Target, an outer-membrane lipoprotein carrier protein from Pseudomonadota: MNRTLRSHGRSWPGLARWFGGCVLALTLTTAPDALAGVRAQLEAFAEGLDSLTGRFEQITVDETGRVVEEASGRLEYLAPNRFRWDYEVPFPQQIVADGERLWHYDESLEQVTVRPQPAPEQSPLLVMMQPELLERYYRLAADDERSVLEFVPLDESADFERARLHFDDGVPGRLEFTDSFGQQTRIELLSLQRNPGLPADRFSFEVPDGIDLLEGY

Starting nanobody (VHH): QVQLQESGGGLVQAGGSLRLSCAASGRTSGIEYGGWFRQAPGTEREFVAAIRRSGGRTYYADSVKGRFTISIDKAKNTVYLQMNSLKPEDTAVYYCAAFWLMPLFGDQYYWGQGTQVTVSS

In silico complex, binder last:
Amino acid sequence: MNRTLRSHGRSWPGLARWFGGCVLALTLTTAPDALAGVRAQLEAFAEGLDSLTGRFEQITVDETGRVVEEASGRLEYLAPNRFRWDYEVPFPQQIVADGERLWHYDESLEQVTVRPQPAPEQSPLLVMMQPELLERYYRLAADDERSVLEFVPLDESADFERARLHFDDGVPGRLEFTDSFGQQTRIELLSLQRNPGLPADRFSFEVPDGIDLLEGY
Amino acid sequence: QVQLQESGGGLVQAGGSLRLSCAASGRTSGIEYGGWFRQAPGTEREFVAAIRRSGGRTYYADSVKGRFTISIDKAKNTVYLQMNSLKPEDTAVYYCAAFWLMPLFGDQYYWGQGTQVTVSS
């Protein structure tokens, strides 16, 4: 699906300061070891990752800076492509990817939608768990001093323009991205636990009795 | 199932106007956006305009800003696209869409079957 984002105001003013200093090499200067760079931190986090649990806090603002959504809840992941994203506040919703289909249950609307699960490389959630997808499908820019990995989809039709993954001591702490209408979402990732042992049936979804089911494309 | 039916396409001379309609039927509760996309021969489908059902905020592709206006009649569950000052490059099949923006998980769309708009020079 191709997207044109030109109808949105840009939320990315160039605030980067000009660093006009030319660094002449000083032969006696030693640099710190860069082995703990942000790309290495992501690879270490993803190595041997079979499952993940945690909480999230999400805020979305429009291109004018107005808050349009605040939400929080729980997340669960089972490698390679199953996840559960349970919105608890303000209104319960369940997003369940079972490896073949993506289920969305809005409890207050008493409605379930289902569609084929998008390819893993199209999901900023899944690519952060699988660095090989980032290397293959994204342009990456690492800012090791701020512990931020920026990734921009190579596919111009992607559902987001760019994302930033912030690390705290080797653990993903925040994911930020801009959607196709210029809304900016920040997701704080909290209390992450690697490999807690999750049964696969956590990622199966059954439509509750009496709930409308809408199939998407 | 959500069913979307477009109408209002046709042949028009450059500089003219058309009004497209998209009537939604079936289970429409919870749909976040109504919108229009278009596809010219040999190209990929591209965004034209959208309106959020709650609050009525509108979005437009740069190529149509100032010429096209999207609106919604909630009582009739119908989304309209008023297209003014049409140009030959607006020639395309226009698709109605009902959708959610879910970029973390992938955006979700329901599509109409399309209506042809042809703008002659």

The site combined a hydrophobic pocket, including target Trp85, Leu125, Phe177 and Ile187, with a loop bearing Phe181, a polar strand around Thr113 and the C-terminal tail. The binder's CDR3 reached into the pocket, and residues from CDR1, CDR2, CDR3 and the framework surrounded Phe181. Numbering is sequential along each chain and follows no antibody scheme. All structures and binding effects described here were computed, not measured. Each variant was built from, and compared with, the best design so far, called the template.

Variant 1, Arg57Ser + Met102Arg + Leu104Gly + Gln108Leu, had a negative predicted effect. The pose shifted. Binder Arg102 gained hydrogen bonds to target His104 and Thr113, and Leu108 traded a hydrogen bond for wider packing. However, Ser57 exchanged a salt bridge with target Glu63 for a hydrogen bond to Arg66, and Gly104 gave up all of the leucine's packing in the pocket. These losses plausibly outweighed the gains.

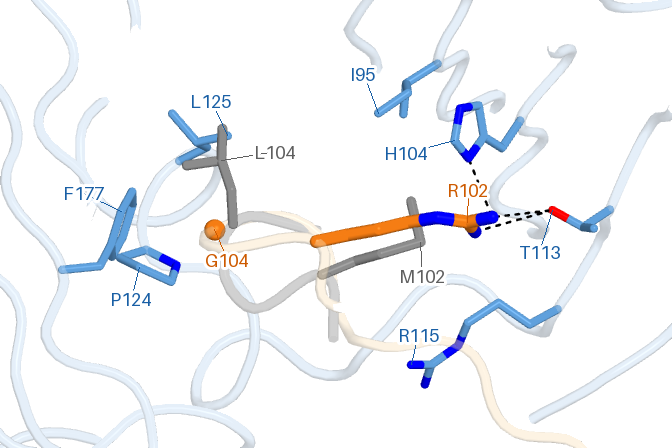
Leu104Gly and Met102Arg near target His104, Thr113, Leu125 and Phe177, with old side chains in gray, new ones in orange and target residues in blue. Only one of the repeated predictions is pictured each time, with dashes for its possible hydrogen bonds; the discussion ignores those that don't recur across predictions.

With Tyr59Phe + Leu104His + Gly106Arg + Tyr110Phe, variant 2, computed binding went down sharply. No reliable complex was obtained. Putting a polar histidine into the hydrophobic pocket, or a bulky arginine where the glycine backbone had bonded to target Arg115, could have been responsible, as could the loss of either tyrosine hydroxyl.

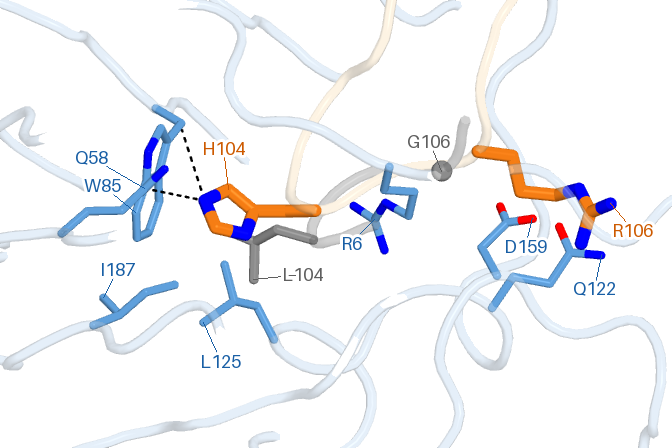
Leu104His and Gly106Arg with target Trp85, Leu125, Asp159 and Ile187.

Variant 3, Leu101Met in CDR3, was expected to hurt binding greatly. Methionine kept the leucine's contact with target Phe181 and also reached Asp179, whose charge it could not pair with. The pose moved, separating binder Pro103 from target Asp159 and breaking the hydrogen bond from binder Gln108 to Thr113. These modest changes did not fully explain so large a decline.

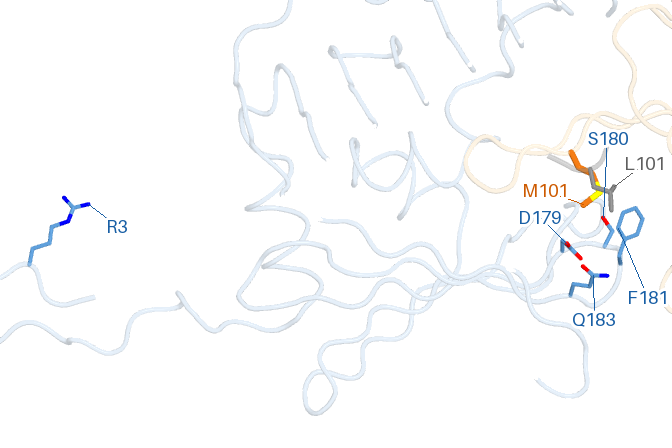
Leu101Met beside target Asp179 and Phe181.

Met102Arg alone, variant 4, had a positive predicted effect and became the template. Methionine had only packed against target His104, whereas arginine kept that packing and hydrogen-bonded to both His104 and Thr113. A long side chain with a polar tip apparently suited these strand residues, even though binder Leu104 and Gly106 each lost a backbone hydrogen bond.

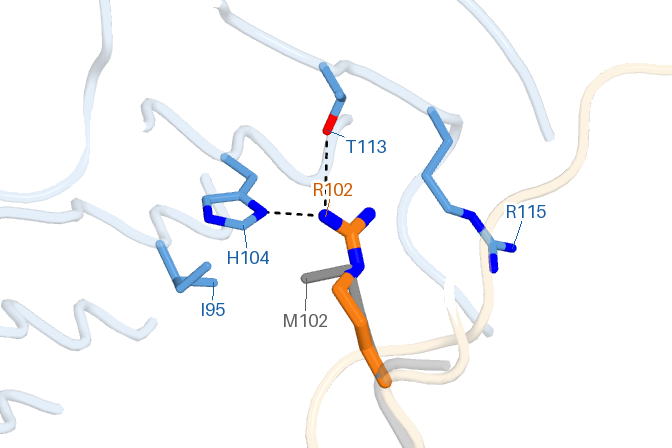
Met102Arg with target Ile95, His104, Thr113 and Arg115.

Computed binding went down in variant 5, Arg27Asp + Tyr59Ile + Arg102Asn + Tyr110Trp. Asp27 in CDR1 brought a negative charge close to target Asp212, and the shorter Asn102 made neither of the arginine's hydrogen bonds. Both were plausible costs. Ile59 still lay against target Phe181, while Trp110 remained on the tail, moving its hydrogen bond from the backbone of Leu214 to that of Glu215.

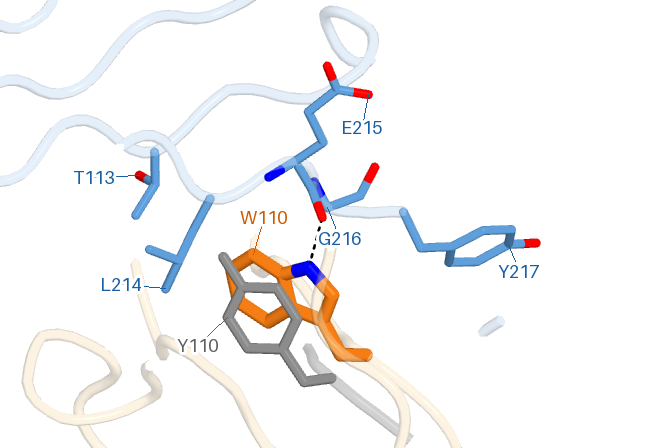
Tyr110Trp with target Thr113 and the Leu214 to Tyr217 segment.

For variant 6, Leu104Pro, the predicted effect was strongly negative. The leucine had rested against target Trp85, Leu125, Phe177 and Ile187, and with proline the complex could not be modelled with confidence. Proline is smaller and restricts the backbone, which CDR3 may have been unable to accommodate in this template.

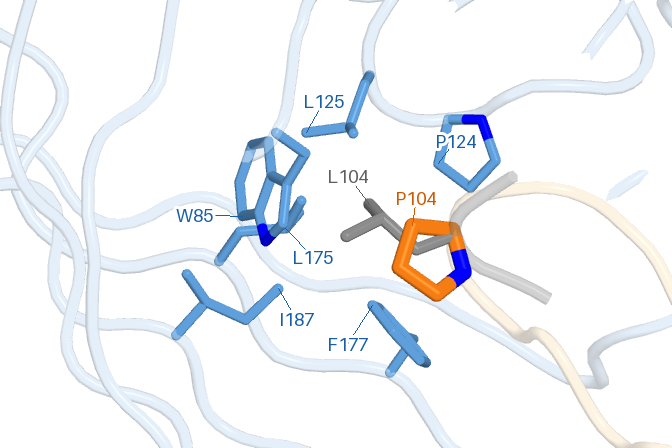
Leu104Pro among target Trp85, Leu125, Phe177 and Ile187.

Tyr59Lys in CDR2, variant 7, was expected to hurt considerably. It too left the binding mode uncertain. The tyrosine had formed part of the enclosure around target Phe181, and a flexible, charged lysine was probably a poor substitute for that packing surface.

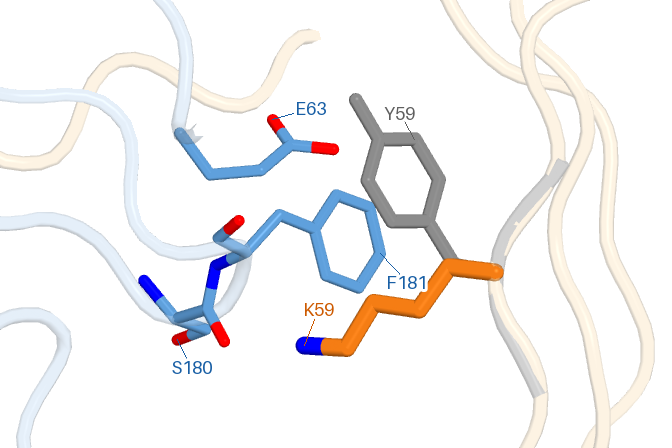
Tyr59Lys, superimposed on the template's pose, with target Glu63, Ser180 and Phe181.

In variant 8, Ala50Ser + Tyr59Gly + Tyr109Met + Tyr110Phe, computed binding fell steeply. No dependable pose emerged. Binder Ala50 and Tyr59 had both touched target Phe181, so making one polar and removing the other's side chain may have undermined that contact. The two CDR3 tyrosines had held the target's tail, and their share of the decline could not be separated.

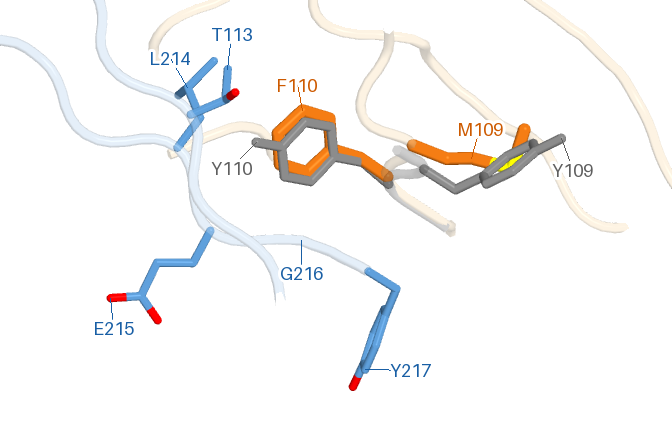
Tyr110Phe and Tyr109Met, superimposed on the template's pose, with target Thr113 and Leu214 to Tyr217.

Variant 9, Gly55Asp, had an essentially neutral predicted effect, and the template was retained. The CDR2 glycine had made no consistent contact, while aspartate formed a salt bridge with target Arg66. An ion pair at the edge of an interface competes with water, which may be why this one added little.

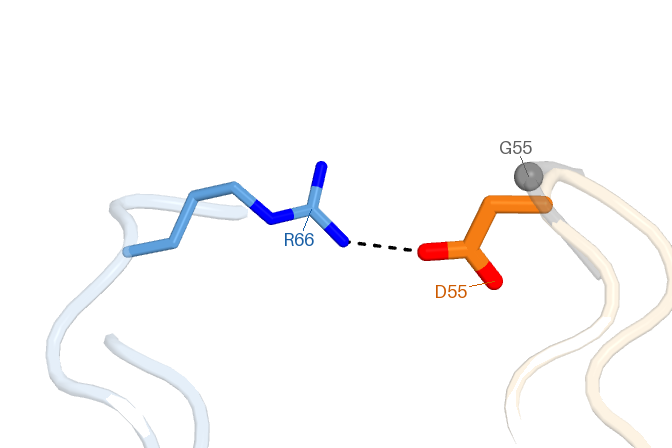
Gly55Asp and target Arg66.

Ser29Gln + Gly30Ala + Tyr109Phe + Tyr110Leu, variant 10, left computed binding about level and was not adopted. Position 29 lost its backbone hydrogen bond to target Gln111, and position 30 remained marginal. Phe109 preserved the backbone-to-backbone bond with target Tyr217, which does not involve the hydroxyl. Leu110 kept only the packing on Leu214. These peripheral positions thus appeared tolerant, at least in combination.

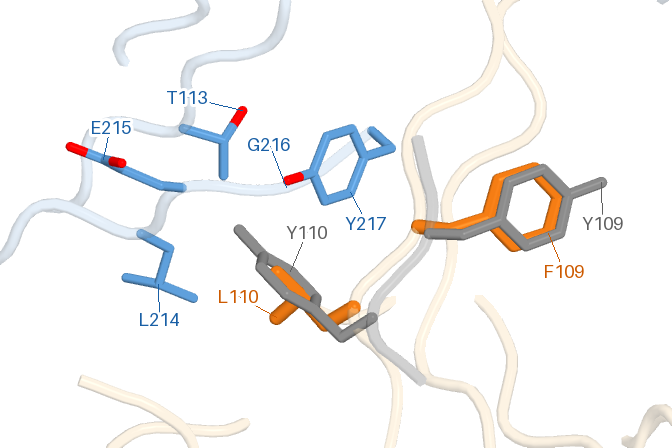
Tyr110Leu and Tyr109Phe along target Leu214 to Tyr217.

The predicted effect of variant 11, Tyr33Arg + Arg57Asp + Gly106Ser + Asp107Glu, was strongly negative. Its placement on the target was unresolved. Binder Tyr33 had packed on target Phe181 and hydrogen-bonded to Gln183, and Arg57 had paired with Asp62 and Glu63. Removing the aromatic ring and reversing the charge beside two acidic residues were likely liabilities. The CDR3 substitutions may also have disturbed backbone bonds from binder Asp107 to target Arg115 and Asp159.

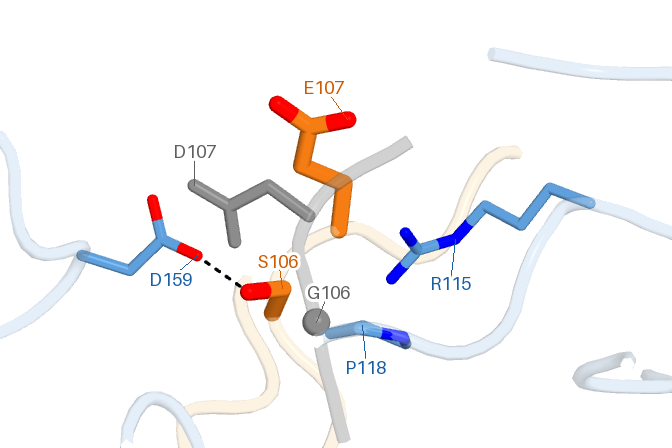
Asp107Glu and Gly106Ser near target Arg115, Pro118 and Asp159.

With variant 12, Gly55Asp + Trp100Arg + Leu101Lys + Leu104Pro, computed binding went up, and all four substitutions entered the template. Arg100 replaced the tryptophan's packing on target Thr113 with a salt bridge to Asp106. Lys101 still packed on Phe181 and paired with Asp179, which the uncharged methionine had only touched. Asp55 again bridged to Arg66, and Pro104 occupied the pocket against Leu125, Phe177 and Ile187, though no longer Trp85.

On their own, Gly55Asp had been neutral in the predictions and Leu104Pro strongly negative. The two new CDR3 salt bridges may therefore have held the loop in a way that accommodated proline, although neither was tested singly.

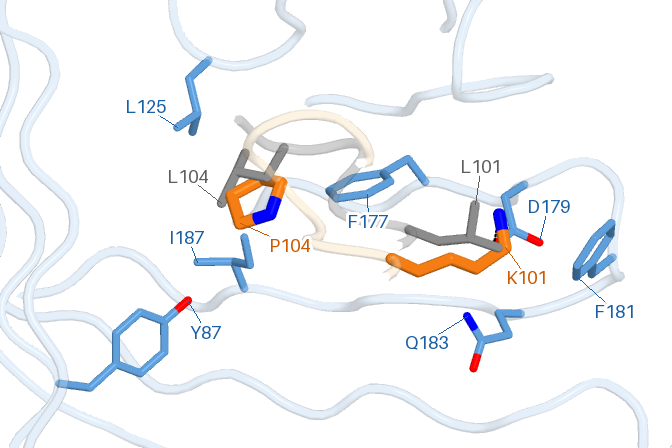
Leu104Pro and Leu101Lys with target Leu125, Phe177, Asp179, Phe181 and Ile187.

Variant 13, Tyr59His, was expected to hurt substantially. In this template the tyrosine packed on target Phe181 and Glu63 and hydrogen-bonded to the latter. Histidine kept only the Phe181 contact. More distant interactions also disappeared, including the salt bridge from binder Arg100 to target Asp106, suggesting that the tyrosine helped to position the whole binder.

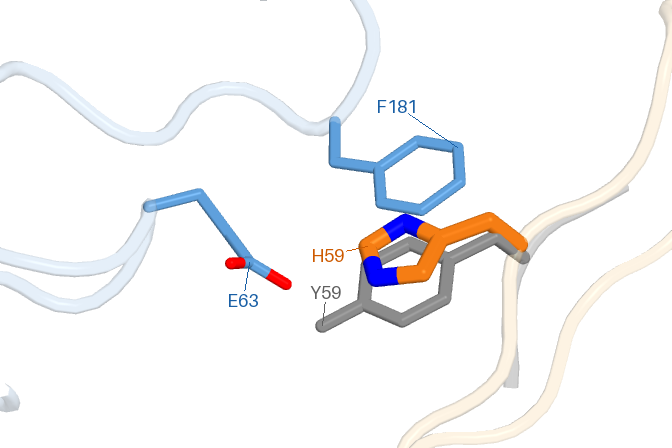
Tyr59His with target Glu63 and Phe181.

For variant 14, Gln108Leu, the predicted effect was positive, and it became the template. Leucine gave up the glutamine's hydrogen bond to target Thr113 but kept the packing on Thr113 and Arg115 and extended it to Gly216. Covering the nonpolar parts of these residues seemed to be worth more than that bond and one lost between the binder's Gly106 backbone and Arg115. In variant 1, the accompanying substitutions had presumably masked any such benefit.

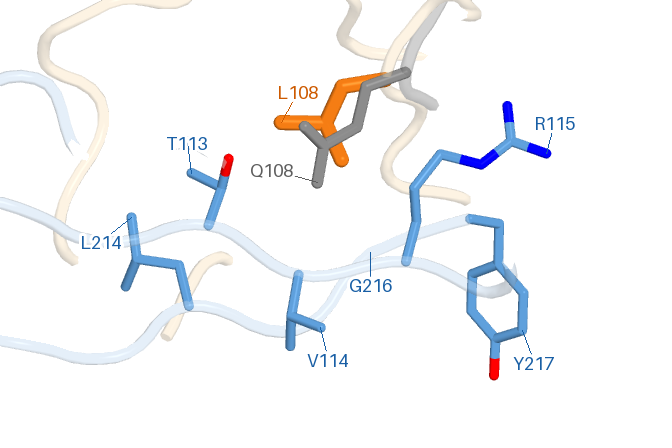
Gln108Leu with target Thr113, Arg115 and Gly216.

Tyr110Phe, variant 15, left computed binding much the same and was not kept. Phenylalanine maintained the packing on target Glu215 and Gly216 and added Leu214. The tyrosine had made no hydrogen bond to the target in this template, so its hydroxyl appeared dispensable.

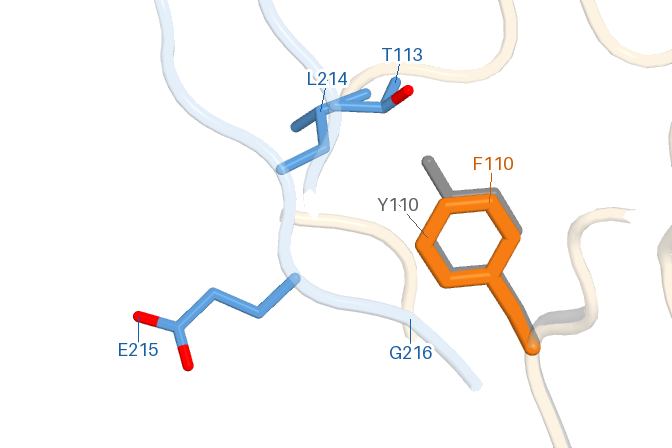
Tyr110Phe with target Thr113, Leu214, Glu215 and Gly216.

The best design overall was variant 14, carrying Gly55Asp + Trp100Arg + Leu101Lys + Met102Arg + Leu104Pro + Gln108Leu. Its predicted binding was far better than that of the starting nanobody, and its interface was modelled with confidence.

Final sequence: QVQLQESGGGLVQAGGSLRLSCAASGRTSGIEYGGWFRQAPGTEREFVAAIRRSDGRTYYADSVKGRFTISIDKAKNTVYLQMNSLKPEDTAVYYCAAFRKRPPFGDLYYWGQGTQVTVSS

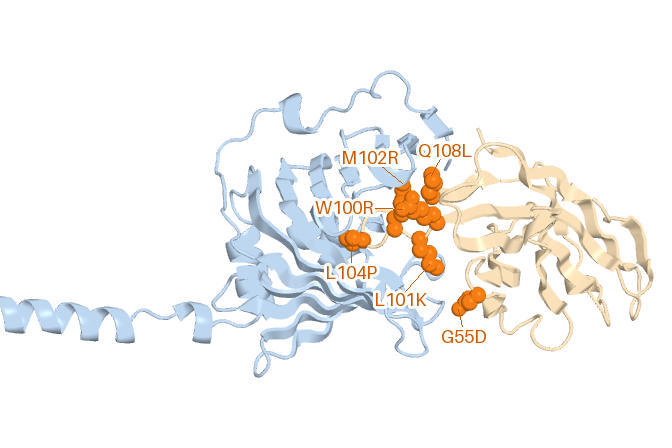
The final complex, with the target in pale blue, the binder in pale orange and side chains that differ from the start as orange spheres.

Overall, the predictions favored a nonpolar CDR3 tip with charged neighbors. Binder Pro103, Pro104 and Phe105 filled the pocket, although proline at 104 was accepted only alongside other substitutions. Arg102 supplied hydrogen bonds to target His104 and Thr113, and Leu108 covered the adjacent strand, each giving a predicted gain on its own. Arg100 and Lys101, supported only as part of a group, matched target Asp106 and Asp179. Target Phe181 was enclosed by binder Tyr33, Phe47, Ala50, Tyr59, Phe99 and the aliphatic part of Lys101, and every variant that replaced Tyr59 ranked lower. Binder positions 29, 30, 55, 109 and 110 appeared more permissive.

The predictions argued against methionine at 101 and against losing Tyr59. With less certainty, because these substitutions came in groups, they also disfavored glycine or histidine at 104, a short side chain at 102, and acidic residues at 27 or 57, which faced target Asp212 and the Asp62/Glu63 pair, respectively.